# Supplementary Note: Sequence edits in a nanobody against a C-type lectin domain-containing protein from Calyptratae

Target sequence (possibly one domain of the full protein): MAGSLFNFKWVVILLAIIKVTKGTPHDKWQKVDEAGKIFIEQEQKFTWFEANNECAVRNMTLIAVDTFEKNQVIDSLLRKKFHVSPNLWIGGSDLDQEGKFIWTSTGKMFDFTNWQHQQPDNSKNEGHCVHYRINSDFEWNNAPCWRKMGFICEEN

Starting nanobody: QVQLVESGGGLVQAGGSLRLSCAASGFWSNIKFLHWYRQAPGKEREWVAAIVGRSGSTHYADSVKGRFTISRDNAKNTVYLQMNSLKPEDTAVYYCNVLYRIPGRGLKNYWGQGTQVTVSA

Co-folded model of the target and the binder:
């Protein structure tokens, strides 16, 4: 009675392969081993506060790009998806205390950073929220939180 | 568990004022952001205003700056939206929303049931 368990193994492998080769609906979902599941909204329709809630509705949070290794993974993903860096909110702000940037998800102060050259240079109390900056080679800037951008969520 | 109850909605003529209230029960000190959102008929829900839980700073959508004021009373666990110089375009269901940190679980949002604001010409 040989062979019946062999077919079950191949069915499981095929389902896994199909899952990996088919994108999530709307190409907004990505699975990345080091960063977990990622959701990217490129439409420039969301304030930083709205982006937080969009992530929370999906049981996710705005991404914390808090290590060099995580940055490498996210940078590679973004360069494959976008030819030019778009404006995308991420989970950093100094809203809790001016001048002290933290990741909202962990509450930890920034250690690793990927600021665009001369950033953050906040000349006023306007740039409290962190985003990937359009046309910046996928680097960060700080901007007023009411601006409309896309966003990146990571799973909790 | 946080529960939110909005009140203060109603019918008002253009140029008038209303004050919305949102009473919260549960752990008030763990709230990261307190928000007002609104949803007009046939439109998506949109952000109106926020208070940052720790710093108390306030932030507004461009469409309401100078007309609306968000505030809170920590003793009553209540957030307010004072709406002045109301326009017909402000007609919507207004929702209270909090973004709440759950230790070990990340951030969760909670919504009230909403209160109707109708601004007549």
């Amino acid at each position: 009675m040989a062979g019946s368990l062999f077919n079950f193994k191949w069915v499981v492998i095929l389902l896994a392969i199909i899952k990996v080769t088919k994108g999530t609906p709307h190409d907004k979902w990505q699975k990345v081993d080091e960063a977990g599941k990622i959701f990217i909204e490129q439409e420039q329709k969301f304030t930083w506060f709205e982006a937080n809630n969009e992530c929370a509705v999906r049981n996710m949070t705005l991404i914390a790009v808090d290590t060099f290794e995580k940055n490498q993974v996210i940078d590679s993903l973004l360069r494959k998806k976008f030819h030019v860096s778009p404006n995308l909110w991420i989970g950093g702000s100094d809203l809790d205390q001016e001048g002290k940037f933290i990741w909202t998800s962990t509450g930890k102060m920034f250690d690793f950073t990927n600021w665009q050259h001369q950033q953050p240079d906040n000349s006023k109390n306007e740039g409290h929220c962190v985003h990937y900056r359009i046309n910046s080679d996928f680097e960060w800037n700080n901007a007023p939180c009411w601006r409309k951008m896309g966003f990146i969520c990571e799973e909790n | 568990q946080v529960q939110l109850v909005e009140s203060g909605g109603g019918l008002v003529q253009a140029g008038g004022s209303l004050r919305l209230s949102c009473a919260a029960s549960g752990f008030w000190s763990n709230i990261k952001f307190l928000h007002w959102y609104r949803q007009a008929p046939g439109k998506e829900r949109e952000w109106v205003a926020a208070i940052v839980g720790r710093s108390g700073s306030t932030h507004y959508a461009d469409s309401v700056k100078g007309r609306f004021t968000i505030s809170r009373d920590n003793a009553k666990n209540t957030v307010y939206l004072q709406m002045n110089s109301l326009k017909p375009e402000d007609t919507a269901v207004y929702y209270c929303n909090v973004l709440y940190r759950i230790p070990g679980r990340g951030l969760k949002n909670y919504w009230g049931q909403g209160t109707q604001v109708t601004v007549s010409a």

Residues are numbered sequentially along each chain, not by an antibody scheme.

## The site and the starting interface

The predicted site combines a helical patch (the target's W48, F49, E50, N52, N53 and A56) with nearby loops that include L95, D96, T104 to G107 and W146. In the starting model, the binder's CDR1 placed F33 against W48, F49 and L95, H35 against F49, and K32 in a salt bridge with D96. From CDR2, A50 and H59 met F49, V52 packed on L95, and R54 and S55 lay at D96. CDR3 supplied N97 and N109, both hydrogen bonded to N53, along with L99 on N52, R101 at the T104 loop and L107 on T104. The framework residue W47 packed on T47, F49, E50 and W146.

Every structure and effect described here is computed: outcomes rest on an interface score from a structure prediction model, and none has been tested by experiment. Each design was compared with the baseline, the best design up to that point.

## F33L + A50G

The design F33L + A50G was far inferior to the baseline by the score. In the baseline, the binder's F33 (CDR1) packed on the target's W48, F49 and L95, while A50 (CDR2) packed on F49. The model found no dependable placement for the edited binder, so the new contacts cannot be read. Both edits trimmed nonpolar bulk facing F49, which may have weakened the predicted packing, but their effects cannot be separated. The baseline was unchanged.

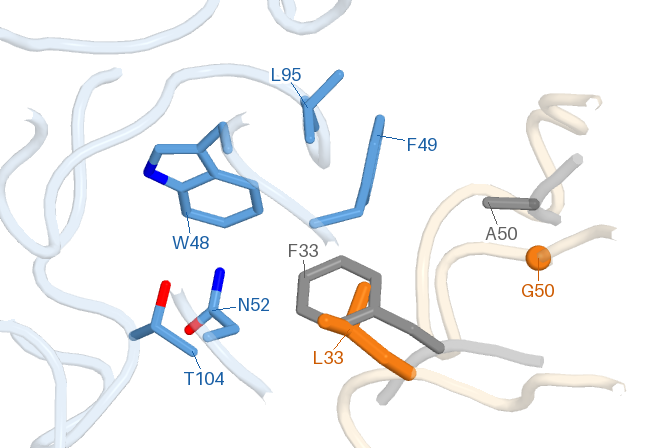
Close-up of F33L + A50G, with the old side chains gray, the new ones orange and the target's W48, F49, N52, L95 and T104 blue. Here and below, any dashes link polar atoms that lie close in one sampled model; the text counts only contacts that most of the models share.

## S55Q

By the score, S55Q was far inferior. S55, in CDR2, had hydrogen bonded through its side chain to the backbone of the target's L95 and packed on D96. With glutamine there, the predicted pose was too uncertain to interpret. Glutamine is also polar, so its greater size is the likelier problem at this position. The edit was not carried forward.

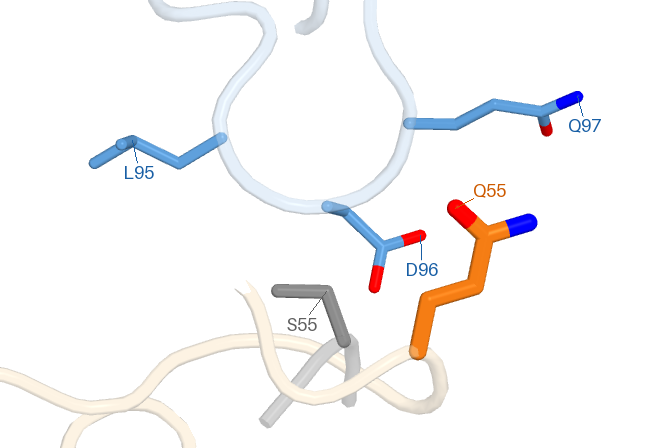
Close-up of S55Q beside the target's L95, D96 and Q97.

## N109L

N109L scored on a par with the baseline. The CDR3 residue N109 had hydrogen bonded to both the backbone and the side chain of the target's N53 and had packed on A56. L109 kept only packing on N53. Nonpolar contact may have roughly offset the lost hydrogen bonds. With no gain to carry forward, N109 stayed.

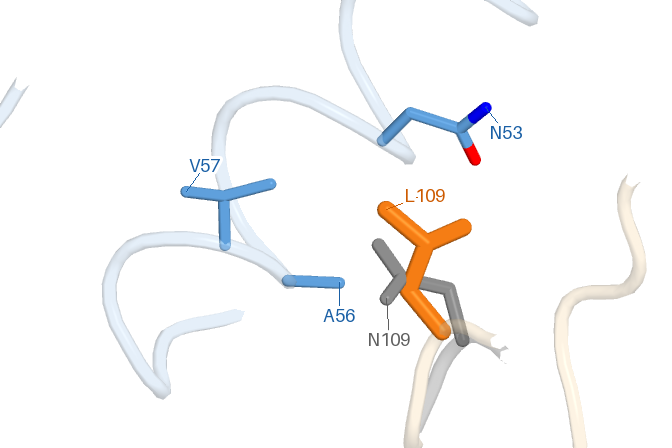
Close-up of N109L beside the target's N53, A56 and V57.

## R54K

R54K was superior by the score and became the new baseline. R54, in CDR2, had packed on the target's D96, and K54 did the same. Both side chains are positively charged, which suits an acidic neighbor, but the listed contacts do not explain why lysine was preferred to arginine.

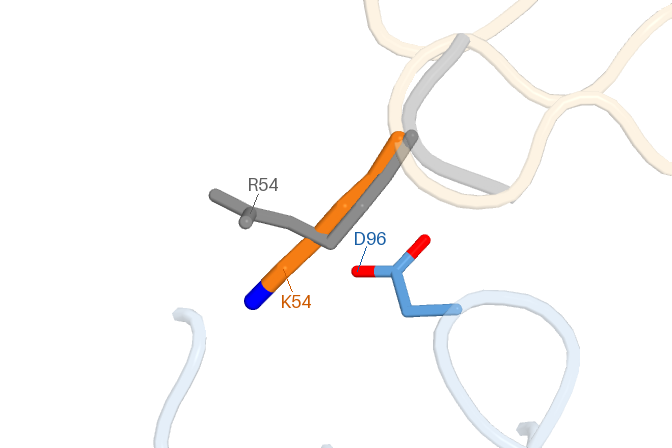
Close-up of R54K beside the target's D96.

## S57N + R101A

The paired design S57N + R101A was inferior to the baseline. In CDR2, S57 had only grazed the target's L95, whereas N57 hydrogen bonded to that residue's backbone. In CDR3, R101 had packed on T106, and A101 had no lasting contact with the target. Elsewhere, the binder's K32 lost its salt bridge with D96 and S55 its hydrogen bond to the backbone of L95. The new N57 bond evidently did not make up for these losses, though the pair does not show which edit caused them. K54 remained the only edit carried forward.

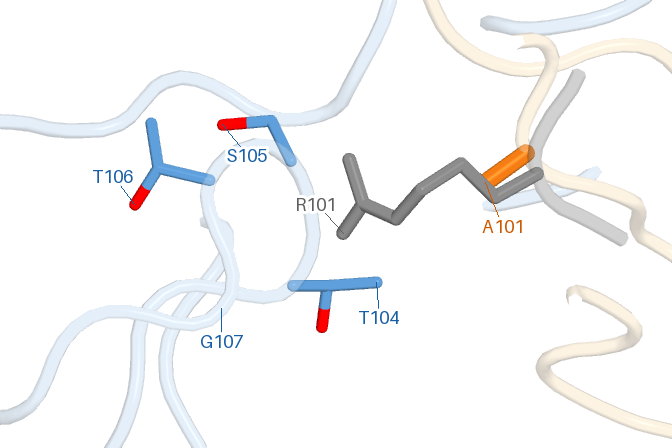
Close-up of R101A from the S57N + R101A design, beside the target's T104, S105, T106 and G107.

## F33K + G106P + L107Q

F33K + G106P + L107Q was far inferior by the score. F33 had packed on the target's W48, F49 and L95, L107 on T104, and G106 had made only slight contact with N156. No reliable pose emerged for the triple edit. A charged lysine in place of F33 is a poor match for two aromatic residues and a leucine, a plausible contributor, although the other two edits may also have mattered. The baseline stood.

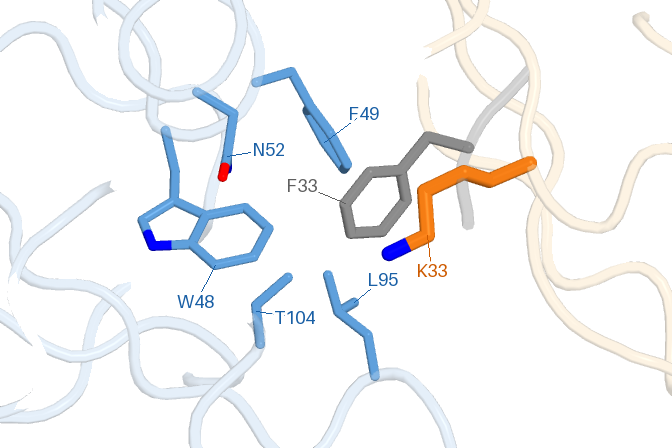
Close-up of F33K from the F33K + G106P + L107Q design, laid onto the earlier pose, with the target's W48, F49, N52, L95 and T104.

## F33D + K54A + N109S

F33D + K54A + N109S was inferior by the score. D33 lost the contacts F33 had made with the target's W48, F49 and L95. A54 formed a backbone hydrogen bond to D96 in place of lysine's packing, and S109 kept a hydrogen bond to N53 but not the packing on A56. The binder's Y37, S55 and S57 gained hydrogen bonds to target backbone, while K32 lost its salt bridge with D96, W47 its packing on T47, and S55 its bond to the backbone of L95. The missing aromatic packing at position 33 may have outweighed the new polar contacts, but the edits were not tested apart. None was kept.

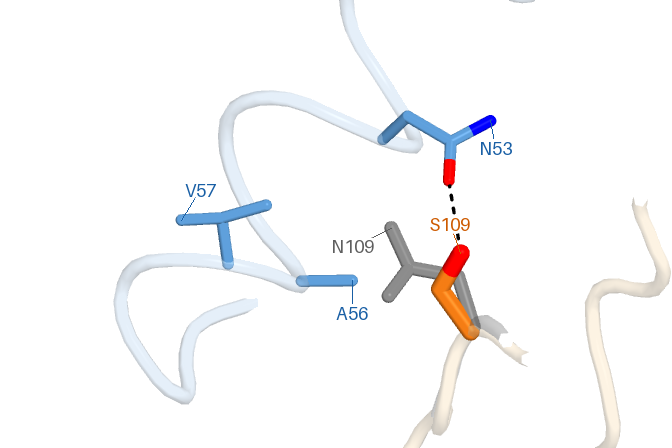
Close-up of N109S from the F33D + K54A + N109S design, beside the target's N53, A56 and V57.

## N97E

N97E was far inferior to the baseline by the score. N97, in CDR3, had hydrogen bonded to the target's N53. The model could not settle on a placement once glutamate replaced it. The two side chains are both polar, so the added negative charge, or the slightly greater length, may be what the site tolerates poorly. N97 was retained.

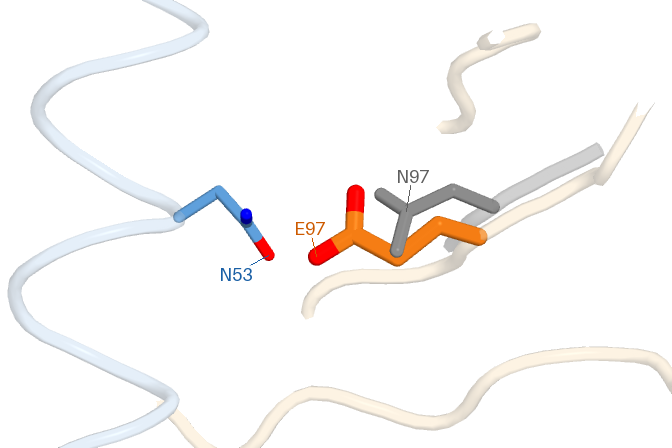
Close-up of N97E beside the target's N53.

## H35V + S55K + N97H

By the score, H35V + S55K + N97H was far inferior. V35 still packed on the target's F49, as H35 had. K55, however, made only slight contact with D96 and Q97, without serine's hydrogen bond to the backbone of L95, and H97 packed on A56 instead of hydrogen bonding to N53. The whole binder also shifted, with K32 losing its salt bridge to D96 and F33 its packing on L95. Replacing two small polar side chains with larger ones may have disturbed the fit, but no single edit can be blamed. The baseline was kept.

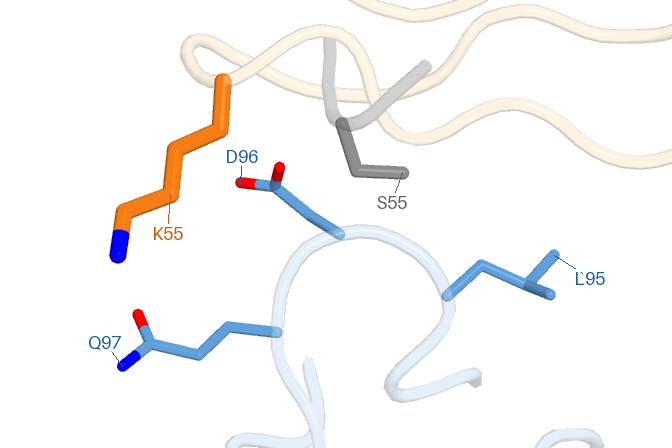
Close-up of S55K from the H35V + S55K + N97H design, beside the target's L95, D96 and Q97.

## V52T

V52T was far inferior by the score. V52, in CDR2, had packed on the target's L95; with threonine, the predicted complex had no trustworthy arrangement. Valine and threonine are close in size, so the likely difference is polarity, which suits a leucine neighbor less well. V52 stayed in the baseline.

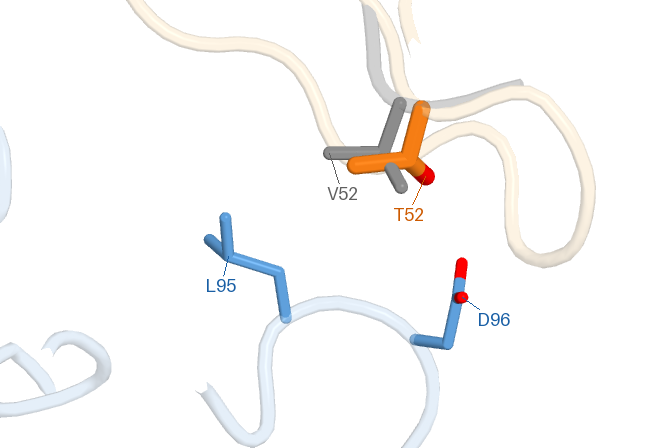
Close-up of V52T beside the target's L95 and D96.

## N109A

N109A was superior by the score and joined K54 in the baseline. N109's two hydrogen bonds to the target's N53 and its packing on A56 gave way to slight contact between A109 and those same residues. Meanwhile, the binder's L99 gained packing on N53. The asparagine's hydrogen bonds were apparently dispensable in the model, and a small nonpolar side chain may fit better here.

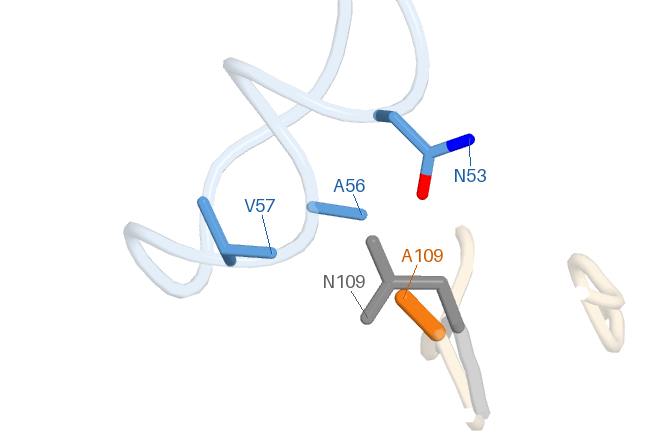
Close-up of N109A beside the target's N53, A56 and V57.

## F33K + A109I

F33K + A109I was far inferior to the baseline. In that baseline, F33 packed on the target's W48, F49 and T104, and A109 lightly touched N53 and A56. The edited pair had no pose firm enough to compare. Lysine's charge again seems ill suited to the aromatic surroundings of position 33, though the bulkier I109 may have contributed. Both edits were dropped.

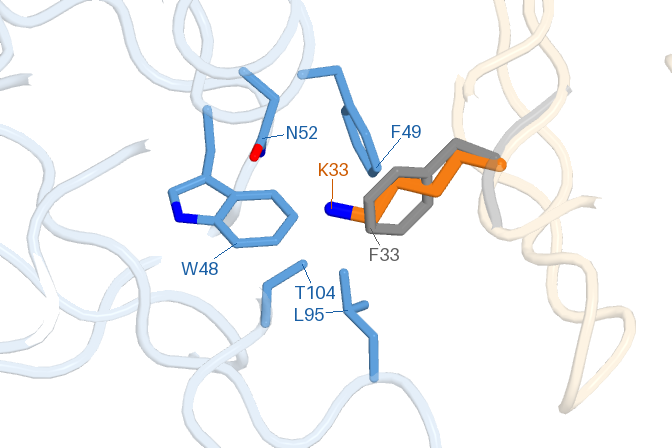
Close-up of F33K from the F33K + A109I design, laid onto the earlier pose, with the target's W48, F49, N52, L95 and T104.

## S55F + H59F + L107N

S55F + H59F + L107N was far inferior by the score. S55 had hydrogen bonded to the backbone of the target's L95 and packed on D96, H59 had packed on F49 and L95, and L107 had packed on T104. The prediction gave no clear replacement for these contacts. Phenylalanine cannot reproduce the hydrogen bond made by serine's side chain, which may be part of the cause, but the three effects remain entangled. The baseline did not change.

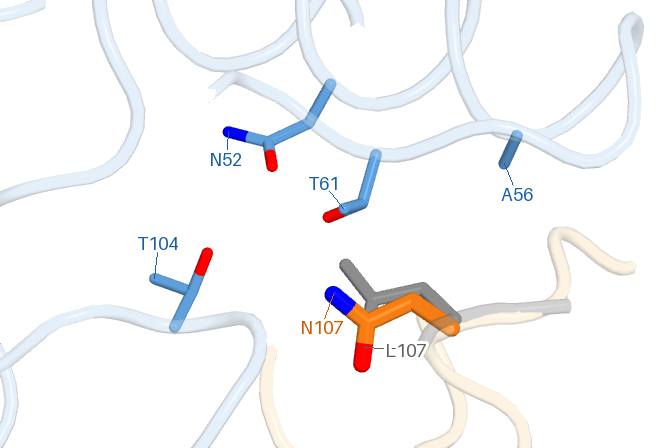
Close-up of L107N from the S55F + H59F + L107N design, beside the target's N52, A56, T61 and T104.

## K32V + R105E

K32V + R105E was superior by the score, and both edits entered the baseline. In CDR1, K32 had formed a salt bridge with the target's D96, while V32 only brushed T104. In CDR3, R105 had made slight contact with N156, and E105 hydrogen bonded to it through its backbone. That added bond may have helped offset the lost salt bridge, but the edits were not separated.

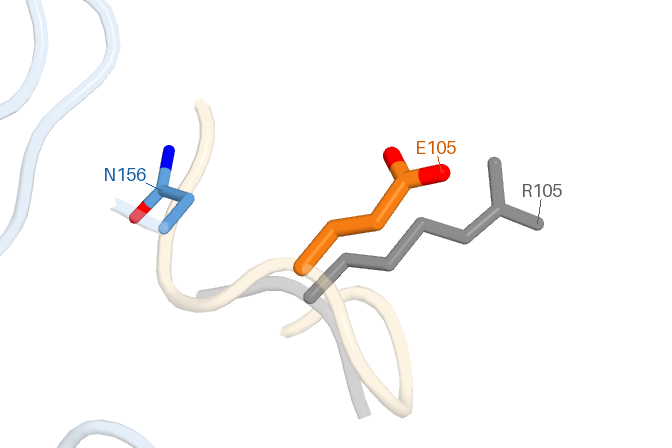
Close-up of R105E from the K32V + R105E design, beside the target's N156.

## S29D + H35L + Y100E

S29D + H35L + Y100E was superior to the baseline by the score, and all three edits were adopted. Position 29 in CDR1 and position 100 in CDR3 had no lasting target contact before or after. Position 35 packed on the target's F49 both as histidine and as leucine. Leucine's nonpolar character may suit F49, but the contacts do not reveal which edit produced the gain.

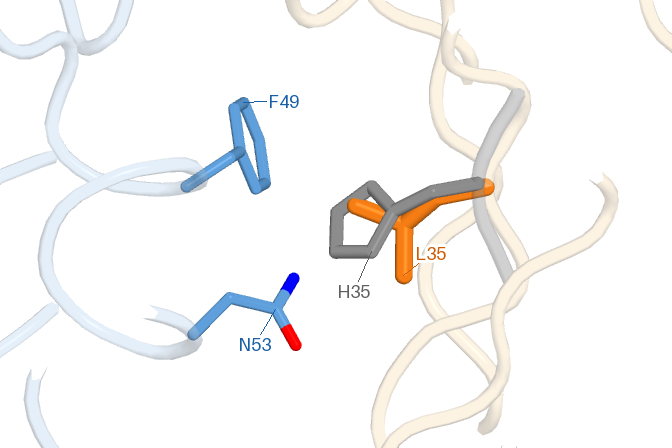
Close-up of H35L from the S29D + H35L + Y100E design, beside the target's F49 and N53.

## The final design

The last design was the best overall, far superior to the start by the score, with a confidently predicted interface. It carries S29D, K32V, H35L, R54K, Y100E, R105E and N109A.

Final nanobody: QVQLVESGGGLVQAGGSLRLSCAASGFWDNIVFLLWYRQAPGKEREWVAAIVGKSGSTHYADSVKGRFTISRDNAKNTVYLQMNSLKPEDTAVYYCNVLERIPGEGLKAYWGQGTQVTVSA

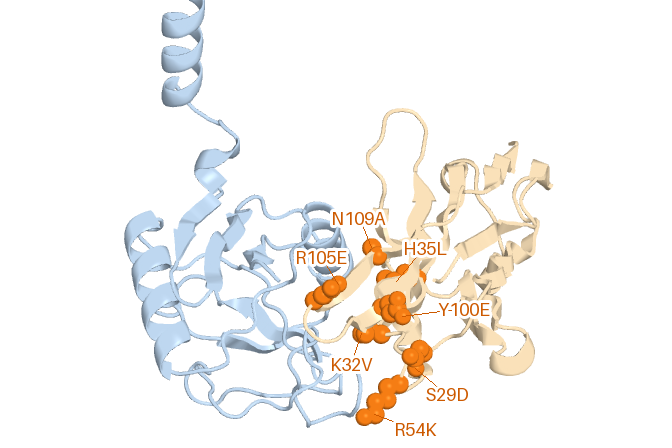
The whole final complex, with the target pale blue, the binder pale orange and the side chains that differ from the start shown as orange spheres.

## What this target wants from a binder

The predictions favor a nonpolar center facing the target's W48, F49 and L95. F33 is best left aromatic: leucine, lysine and aspartate all appeared in inferior designs, though always with other edits. V52 should stay nonpolar beside L95, since threonine alone was far inferior. At position 35, leucine is compatible with F49, while valine appeared only in an inferior triple edit.

Around this center, a few polar positions look demanding. S55 should remain small and able to hydrogen bond to the backbone of L95; glutamine failed by the score on its own, and lysine and phenylalanine failed in combinations. N97 is best kept for its hydrogen bond to N53, with glutamate the clearest substitution to avoid. Lysine is favored at position 54, beside the acidic D96.

Not every polar contact proved worth keeping. Alanine at position 109 outscored asparagine despite losing hydrogen bonds, and the K32 salt bridge could be given up when R105E was also present. Support for R101 and L107 near the T104 loop is weaker, because their replacements were tested only in combinations. W47 makes broad predicted contacts but was never varied, so its importance remains an inference.